# Designing a minibinder for a DUF2190 family protein

The target is a DUF2190 family protein from Burkholderiales.

Target sequence: MPALNANGVLDATIVNSKTSSAGAGDGGKVVALGADGRIDSTMMPVGIGADTASITTSEALSAGDLINIHNSTGAKVRKADATTAGKEAHGFVLAAFGSGVAATVYFEGTNTAVSGLTPGPQFLATTAGLSAGAAPSAAGNVVQRVGVATSATTLNFEGGPPIVLA

Starting binder sequence: SRERRRIERRIRKLERKAKRYRREVRLLKRARSFKELAREIDELIAEVITKDFDQEIINTLFDLRDSVYKEIRRIERRLRRR

Folding the sequences together gives this model.
Amino acid sequence: MPALNANGVLDATIVNSKTSSAGAGDGGKVVALGADGRIDSTMMPVGIGADTASITTSEALSAGDLINIHNSTGAKVRKADATTAGKEAHGFVLAAFGSGVAATVYFEGTNTAVSGLTPGPQFLATTAGLSAGAAPSAAGNVVQRVGVATSATTLNFEGGPPIVLA
Amino acid sequence: SRERRRIERRIRKLERKAKRYRREVRLLKRARSFKELAREIDELIAEVITKDFDQEIINTLFDLRDSVYKEIRRIERRLRRR
């Protein structure tokens, strides 16, 4: 009977499995899902994965926020905001981040961290970080189609060219 | 006769170059026309939003703009392939 570890499962050294790759030294080992139930990104072939970047935040972000990348002593990420020219959406985040920390930014794809959306076309909202079913209409507002809501909690994000209203 | 063949090869090379440039100019002119159309659509989008037209008209204009951008990208890909 193989020995079980403290969690009541087969010891990883018996099945020779890894939840992440440290490189070529792990060749021939068995892929195991991580604590989040996913294959770790270190185990994917080079060039396979979501279109992401790690960018330092210039303000706190909430999960699901649409974001704007700007130059503030180097590349920084902040909430997108239709009230301000230059704050068009470039992508989104799937987790909350404090100010001044590295955030994983997604440039396109499925944003599952939103809520209260009306299915259909979505535009950058005048509430920072959010989208809305109607474009804003005040002078100086950023009109930008940001994707399609496929449910109240799902935004298929694809940032379009912005229009700044006179 | 050797000189003649050398000159004839250069002529053919220049003719191929001229044909390539004519095609490229045609594609560039078409792309410029679509880019101007996209600007006209953007102006109309801003106008209909400012005048509070209904969402169906606004969505239709964005769909038309997307179609125009698709054509521009198609032309630009053809220019890069050469």

Every structure and binding effect described here is computed rather than measured.

1. The binder mutations Gln55→Thr + Asp63→Gln are predicted to destabilize the complex. Both sit in helix 4, where they shorten a polar side chain and remove a negative charge. Neither the starting design nor the variant docks reliably, so contacts cannot explain the loss.

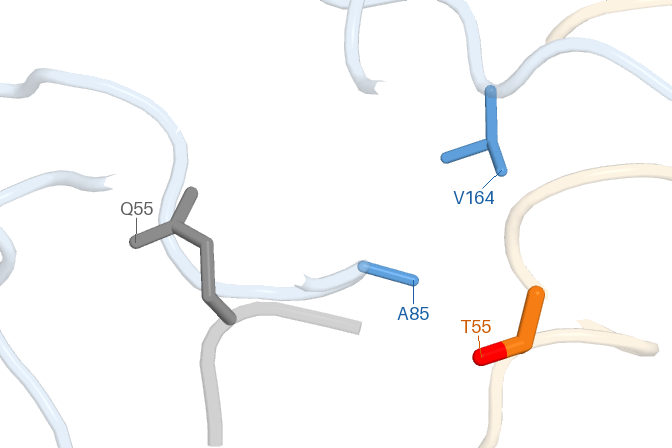
Gln55→Thr near target Ala85 and Val164, with the old binder overlaid on the new pose (old side chain gray, new orange, target blue). Here and below, any dashes link polar atoms that lie close in one sampled model; the discussion ignores those that don't recur across predictions.

2. Asp63→Val + Tyr69→Trp leaves predicted stability about the same. Helix 4 trades an acid for a hydrophobic group and gains a larger ring, but the binder's placement stays uncertain. The starting design remains the incumbent.

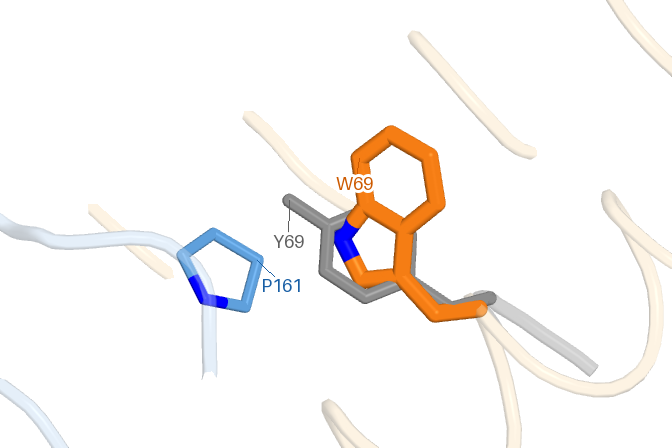
Tyr69→Trp beside target Pro161.

3. Gln55→Ile + Phe62→Asp is predicted to destabilize the complex. One helix 4 position turns hydrophobic while another swaps its ring for a charge. With no dependable pose, the cause is unclear.

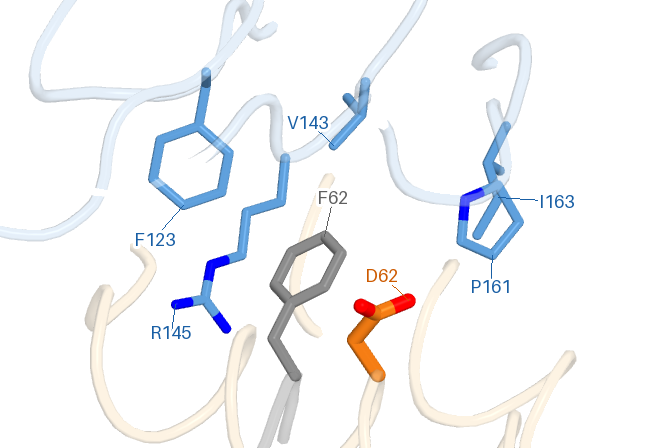
Phe62→Asp among target Phe123, Val143, Arg145, Pro161 and Ile163.

4. With Arg30→Thr + Ile45→Leu, the prediction is a less stable complex. Helix 2 loses a positive charge and a helix 3 side chain changes its branching, but there is still no trustworthy interface to interpret.

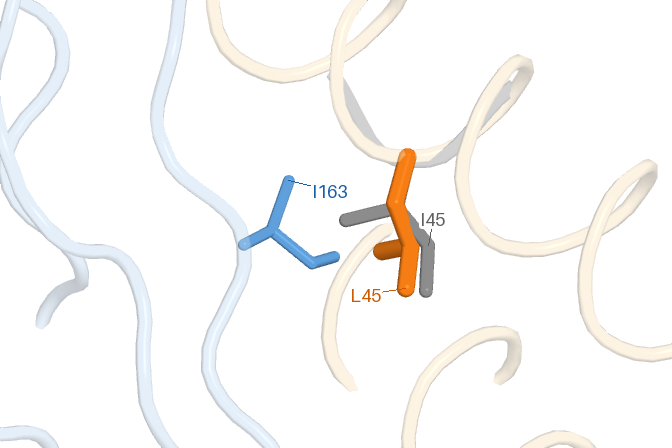
Ile45→Leu beside target Ile163.

5. Asp42→Ser + Ile49→Val is predicted to destabilize the complex. Both mutations shrink side chains on helix 3, and the binding mode remains unresolved, as does the reason for the loss.

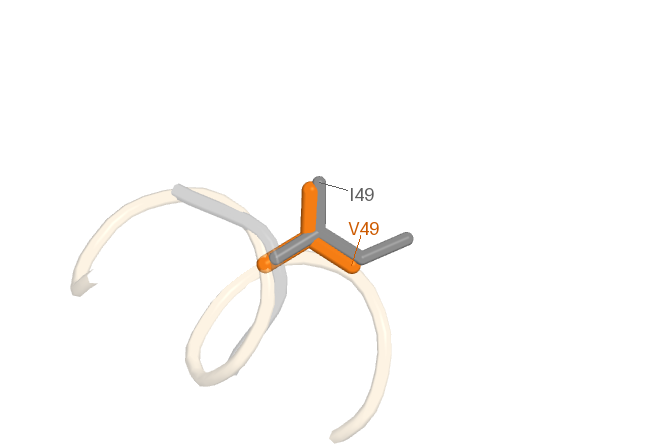
Ile49→Val, with the old binder overlaid on the new pose and no target residue near enough to draw.

6. Phe53→Asn + Tyr69→Ile is predicted to stabilize the complex and becomes the incumbent. The binder now adopts a well-defined pose: Asn53, in the loop between helices 3 and 4, grazes target Ser137, while Ile69 rests on target Pro161. A small polar residue may suit that loop better than a phenyl ring, though the trial does not separate the two mutations.

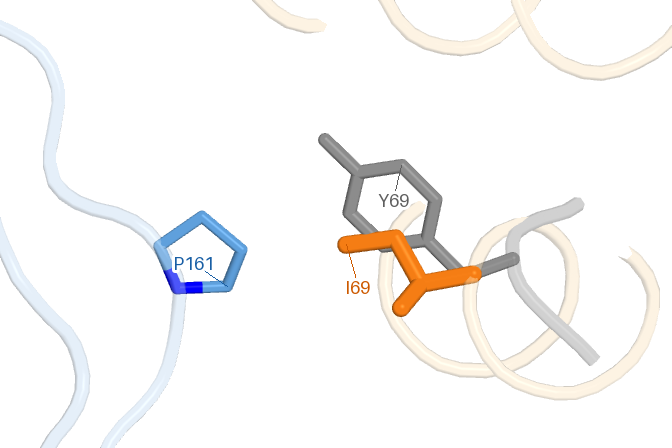
Tyr69→Ile beside target Pro161.

7. Asp42→Asn + Ile49→Val + Ser67→Ala improves predicted stability, and all three are kept. Asn42 lies against target Ile163 as the aspartate did, perhaps more comfortably without a charge beside that hydrophobic group. Val49 keeps target Ser137 and Val143 but gives up Leu165, which binder Thr50 picks up. Binder Arg65 leaves target Ile163, and position 67 makes no lasting contact in either form.

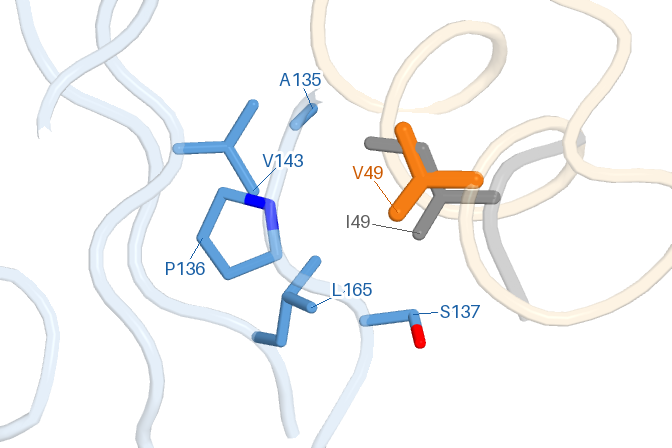
Ile49→Val among target Ala135, Pro136, Ser137, Val143 and Leu165.

8. Arg10→Leu + Ile45→Leu is predicted to stabilize the complex and is carried forward. Position 10, in helix 1, stays off the interface, and Leu45 meets target Ile163 just as isoleucine did. The contacts do not explain the gain, although leucine's greater preference for helices over isoleucine's could contribute.

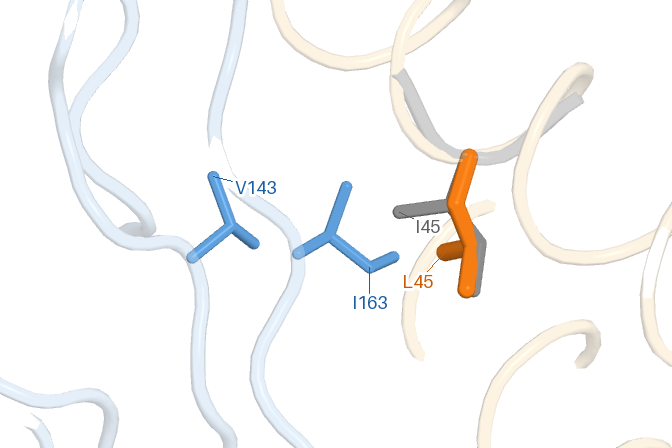
Ile45→Leu near target Val143 and Ile163.

9. Phe62→Glu + Arg65→Trp is predicted to destabilize the complex severely. In the incumbent, Phe62 nestles against target Phe123, Val143 and Arg145, while Arg65 lies on target Pro161 and hydrogen-bonds to its backbone. The variant no longer docks reliably. Putting a charge into a largely hydrophobic patch is probably costly, and replacing the arginine may add to the damage.

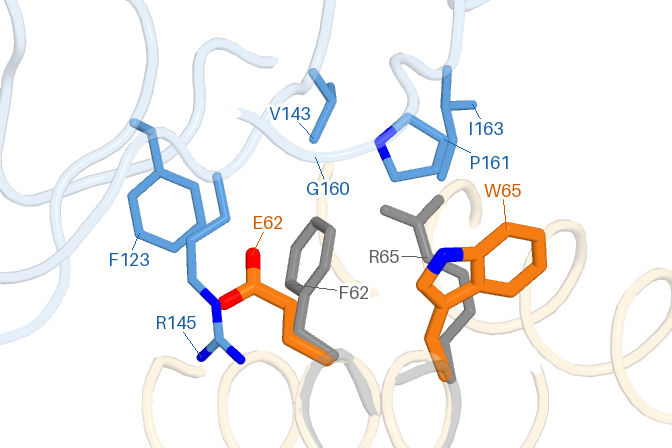
Phe62→Glu + Arg65→Trp overlaid on the earlier pose, near target Phe123, Val143, Arg145 and Pro161.

10. Asn42→Val + Arg65→Met lowers predicted stability. Val42 still touches target Ile163, but Met65 only brushes target Pro161 and cannot donate arginine's hydrogen bond. Binder Asp66 also loses its salt bridge to target Arg145. These losses apparently outweigh new hydrogen bonds from binder Asn59 to that arginine and a contact between binder Val49 and target Leu165.

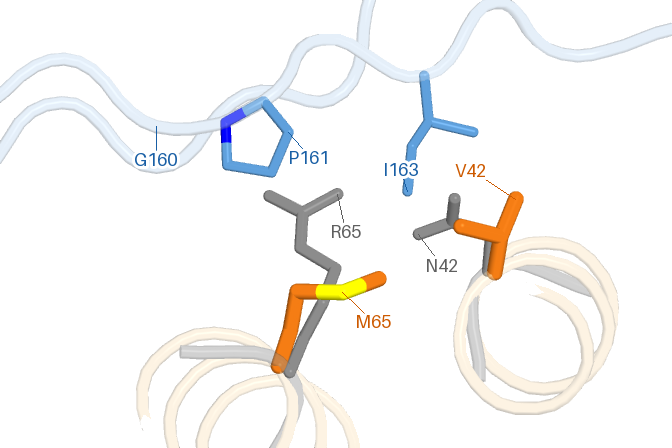
Asn42→Val + Arg65→Met near target Gly160, Pro161 and Ile163.

11. For Gln55→Ile + Asn59→Ile + Ile69→Val, a large destabilization is predicted. The original residues contact target Ala134, Pro121 and Pro161, respectively, whereas the variant has no clear pose. Two additional β-branched side chains may strain the start of helix 4, but no single mutation can be blamed.

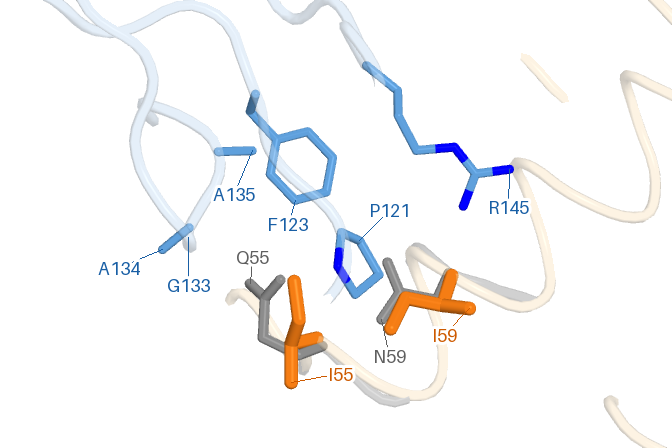
Gln55→Ile + Asn59→Ile overlaid on the earlier pose, near target Pro121, Phe123, Ala134 and Arg145.

12. Val49→Asn + Asn59→Glu is predicted to destabilize the complex sharply. The incumbent's Val49 fits against target Ala135, Ser137 and Val143, and its Asn59 against target Pro121. Docking becomes uncertain, plausibly because an amide and an acid make poor partners for these mostly nonpolar surfaces.

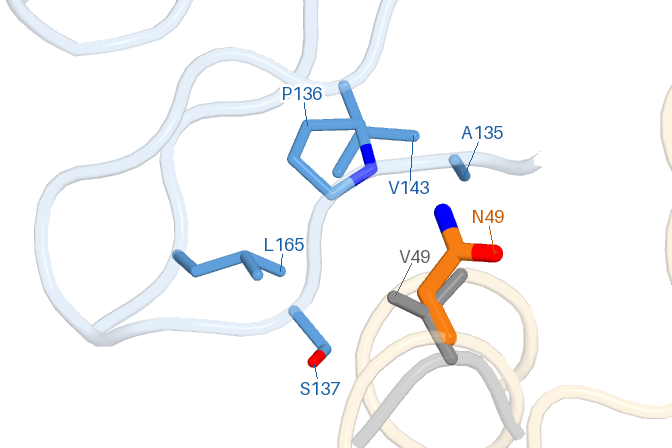
Val49→Asn overlaid on the earlier pose, near target Ala135, Ser137 and Val143.

13. Predicted stability falls steeply with Leu45→Phe + Ile69→Thr. Before the change, Leu45 covers target Ile163 and Ile69 covers target Pro161; afterward, the binder cannot be placed with confidence. The ring may be too bulky at position 45, and threonine offers less nonpolar surface at 69.

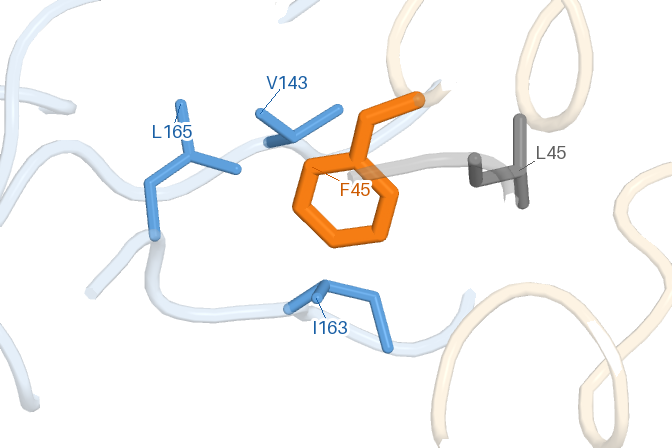
Leu45→Phe near target Val143, Ile163 and Leu165.

14. Thr50→Gln + Asn53→Gln + Arg65→Trp is predicted to destabilize the complex greatly. Gln50 retains target Leu165 and adds a hydrogen bond to the backbone of target Ala166. Position 53 moves its hydrogen bond from the backbone of target Ala135 to Ser137. Trp65 stays on target Pro161 but loses the backbone bond, and binder Asp66 leaves target Arg145 to sit near the like-charged Glu158. The new bonds seem too little compensation.

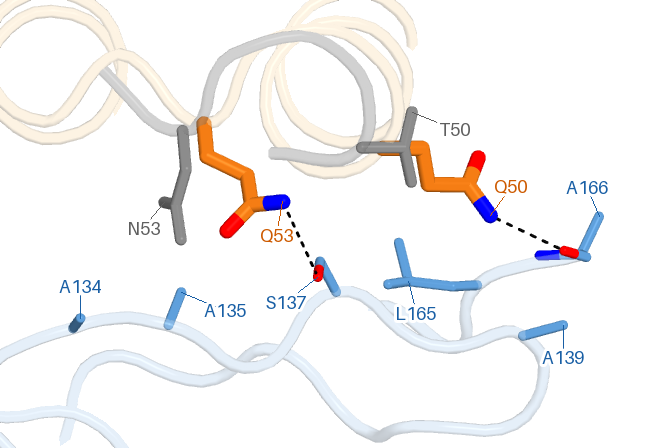
Thr50→Gln + Asn53→Gln near target Ala135, Ser137, Leu165 and Ala166.

15. Ala38→Glu + Ile69→Tyr + Leu79→Ala is predicted to stabilize the complex, giving a new incumbent. Positions 38 and 79 have no persistent target contact before or after. Tyr69 takes over isoleucine's place on target Pro161, a natural partner for an aromatic ring, and binder Asn59 gains a hydrogen bond to target Arg145. Credit cannot be divided, but the return of the starting tyrosine suggests that removing it was not essential in trial 6.

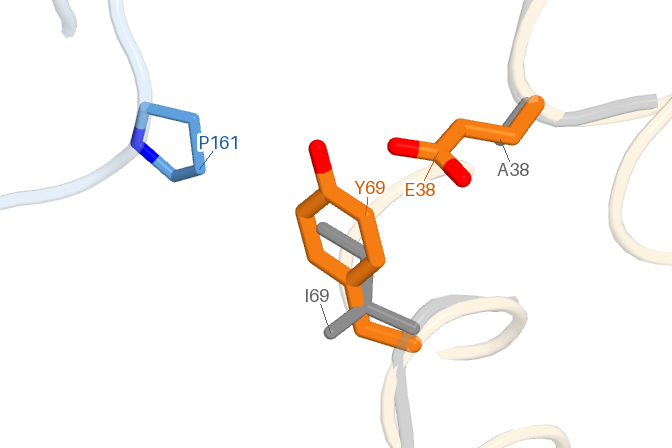
Ala38→Glu + Ile69→Tyr, shown with target Pro161.

16. Phe62→Tyr + Asp66→Glu + Tyr69→Met brings a large predicted destabilization. Tyr62 preserves phenylalanine's packing and even adds a hydrogen bond to the backbone of target Val143. However, Glu66 loses the salt bridge to target Arg145, and Met69 comes away from target Pro161. Those losses may explain the result, though the added hydroxyl could carry its own cost.

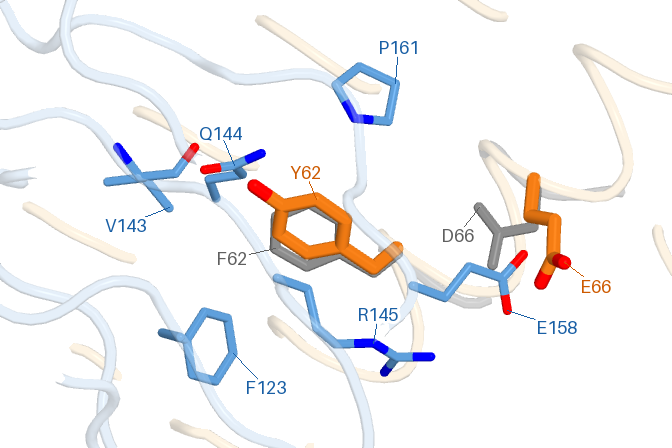
Phe62→Tyr + Asp66→Glu near target Phe123, Val143, Arg145 and Glu158.

17. Asn42→Glu + Ile58→Met + Asp63→Pro is predicted to destabilize the complex heavily. In the incumbent, Asn42 touches target Ile163, Ile58 leans on target Phe123, and Asp63 forms a salt bridge with target Arg145. The variant has no dependable pose. Proline is a likely contributor, since it removes the charge and tends to break helices.

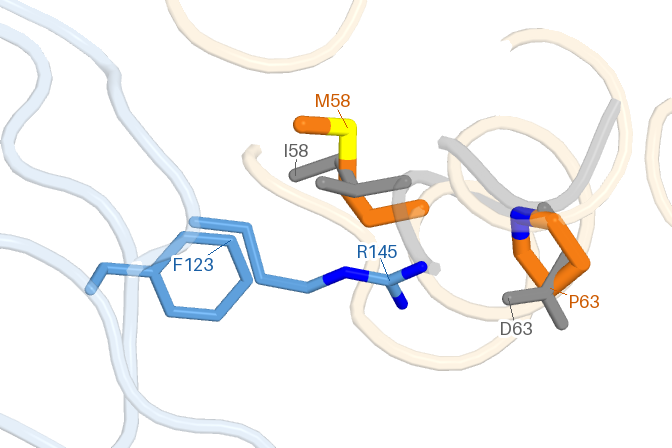
Ile58→Met + Asp63→Pro overlaid on the earlier pose, near target Phe123 and Arg145.

18. With Arg65→Tyr + Asp66→Glu, the complex is predicted to be far less stable. Glu66 keeps the salt bridge to target Arg145 this time. Tyr65 contacts target Pro161 and Ile163, and binder Phe62 also reaches Ile163, but arginine's backbone hydrogen bond is gone. Binder Thr50 and Tyr69 lose target Leu165 and Pro161, respectively, so the new ring may displace useful packing.

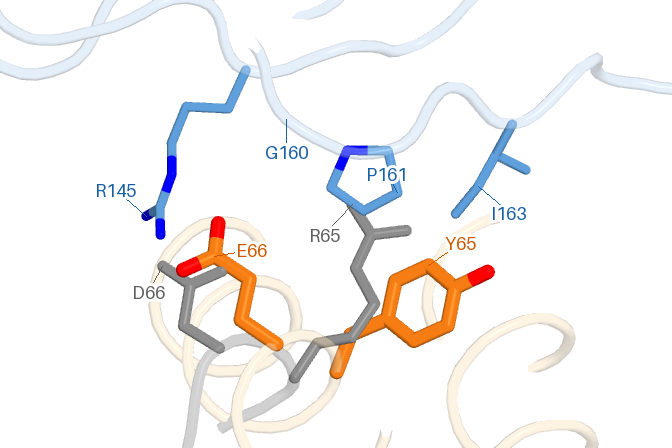
Arg65→Tyr + Asp66→Glu near target Arg145, Gly160, Pro161 and Ile163.

The best design is the incumbent from trial 15: SRERRRIERLIRKLERKAKRYRREVRLLKRARSFKELEREINELLAEVVTKDNDQEIINTLFDLRDAVYKEIRRIERRARRR

It carries Arg10→Leu + Ala38→Glu + Asp42→Asn + Ile45→Leu + Ile49→Val + Phe53→Asn + Ser67→Ala + Leu79→Ala. Its interface is confidently modelled, and its complex is predicted to be far more stable than the starting one.

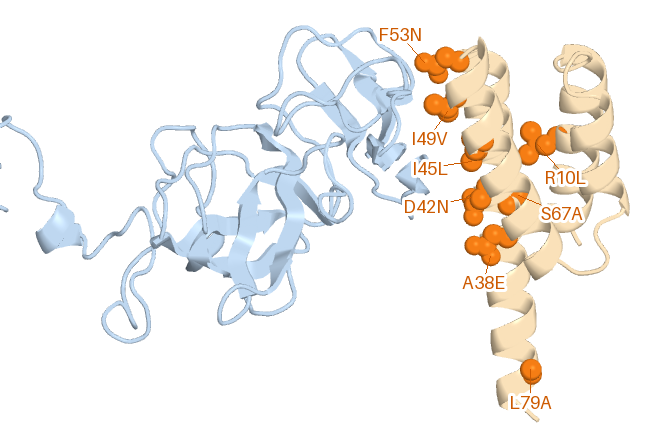
The whole final complex, with the target pale blue, the binder pale orange and side chains that differ from the start as orange spheres.

Against this target, the predictions favor a binder that covers the nonpolar strand residues with two helices. On helix 3, that means uncharged Asn42 and aliphatic Leu45 on target Ile163, compact Val49 against target Ala135, Ser137 and Val143, and Thr50 on target Leu165. On helix 4, it means hydrophobic Ile58 and Phe62 over target Phe123, with tyrosine or isoleucine at 69 on the target's loop residue Pro161.

Polar contacts surround this packing. Binder Asn53 and Arg65 hydrogen-bond to the target backbone at Ala135 and Pro161, and binder Gln55 rests on target Ala134. Target Arg145 is held by hydrogen bonds from binder Asn59 and salt bridges from Asp63 and Asp66.

The predictions disfavor every tested design that replaces binder Arg65 or lengthens Asp66, along with those placing a ring at 45, an amide at 49, an acid at 62 or proline within helix 4. Each of these came with other mutations, so their individual costs remain inferences.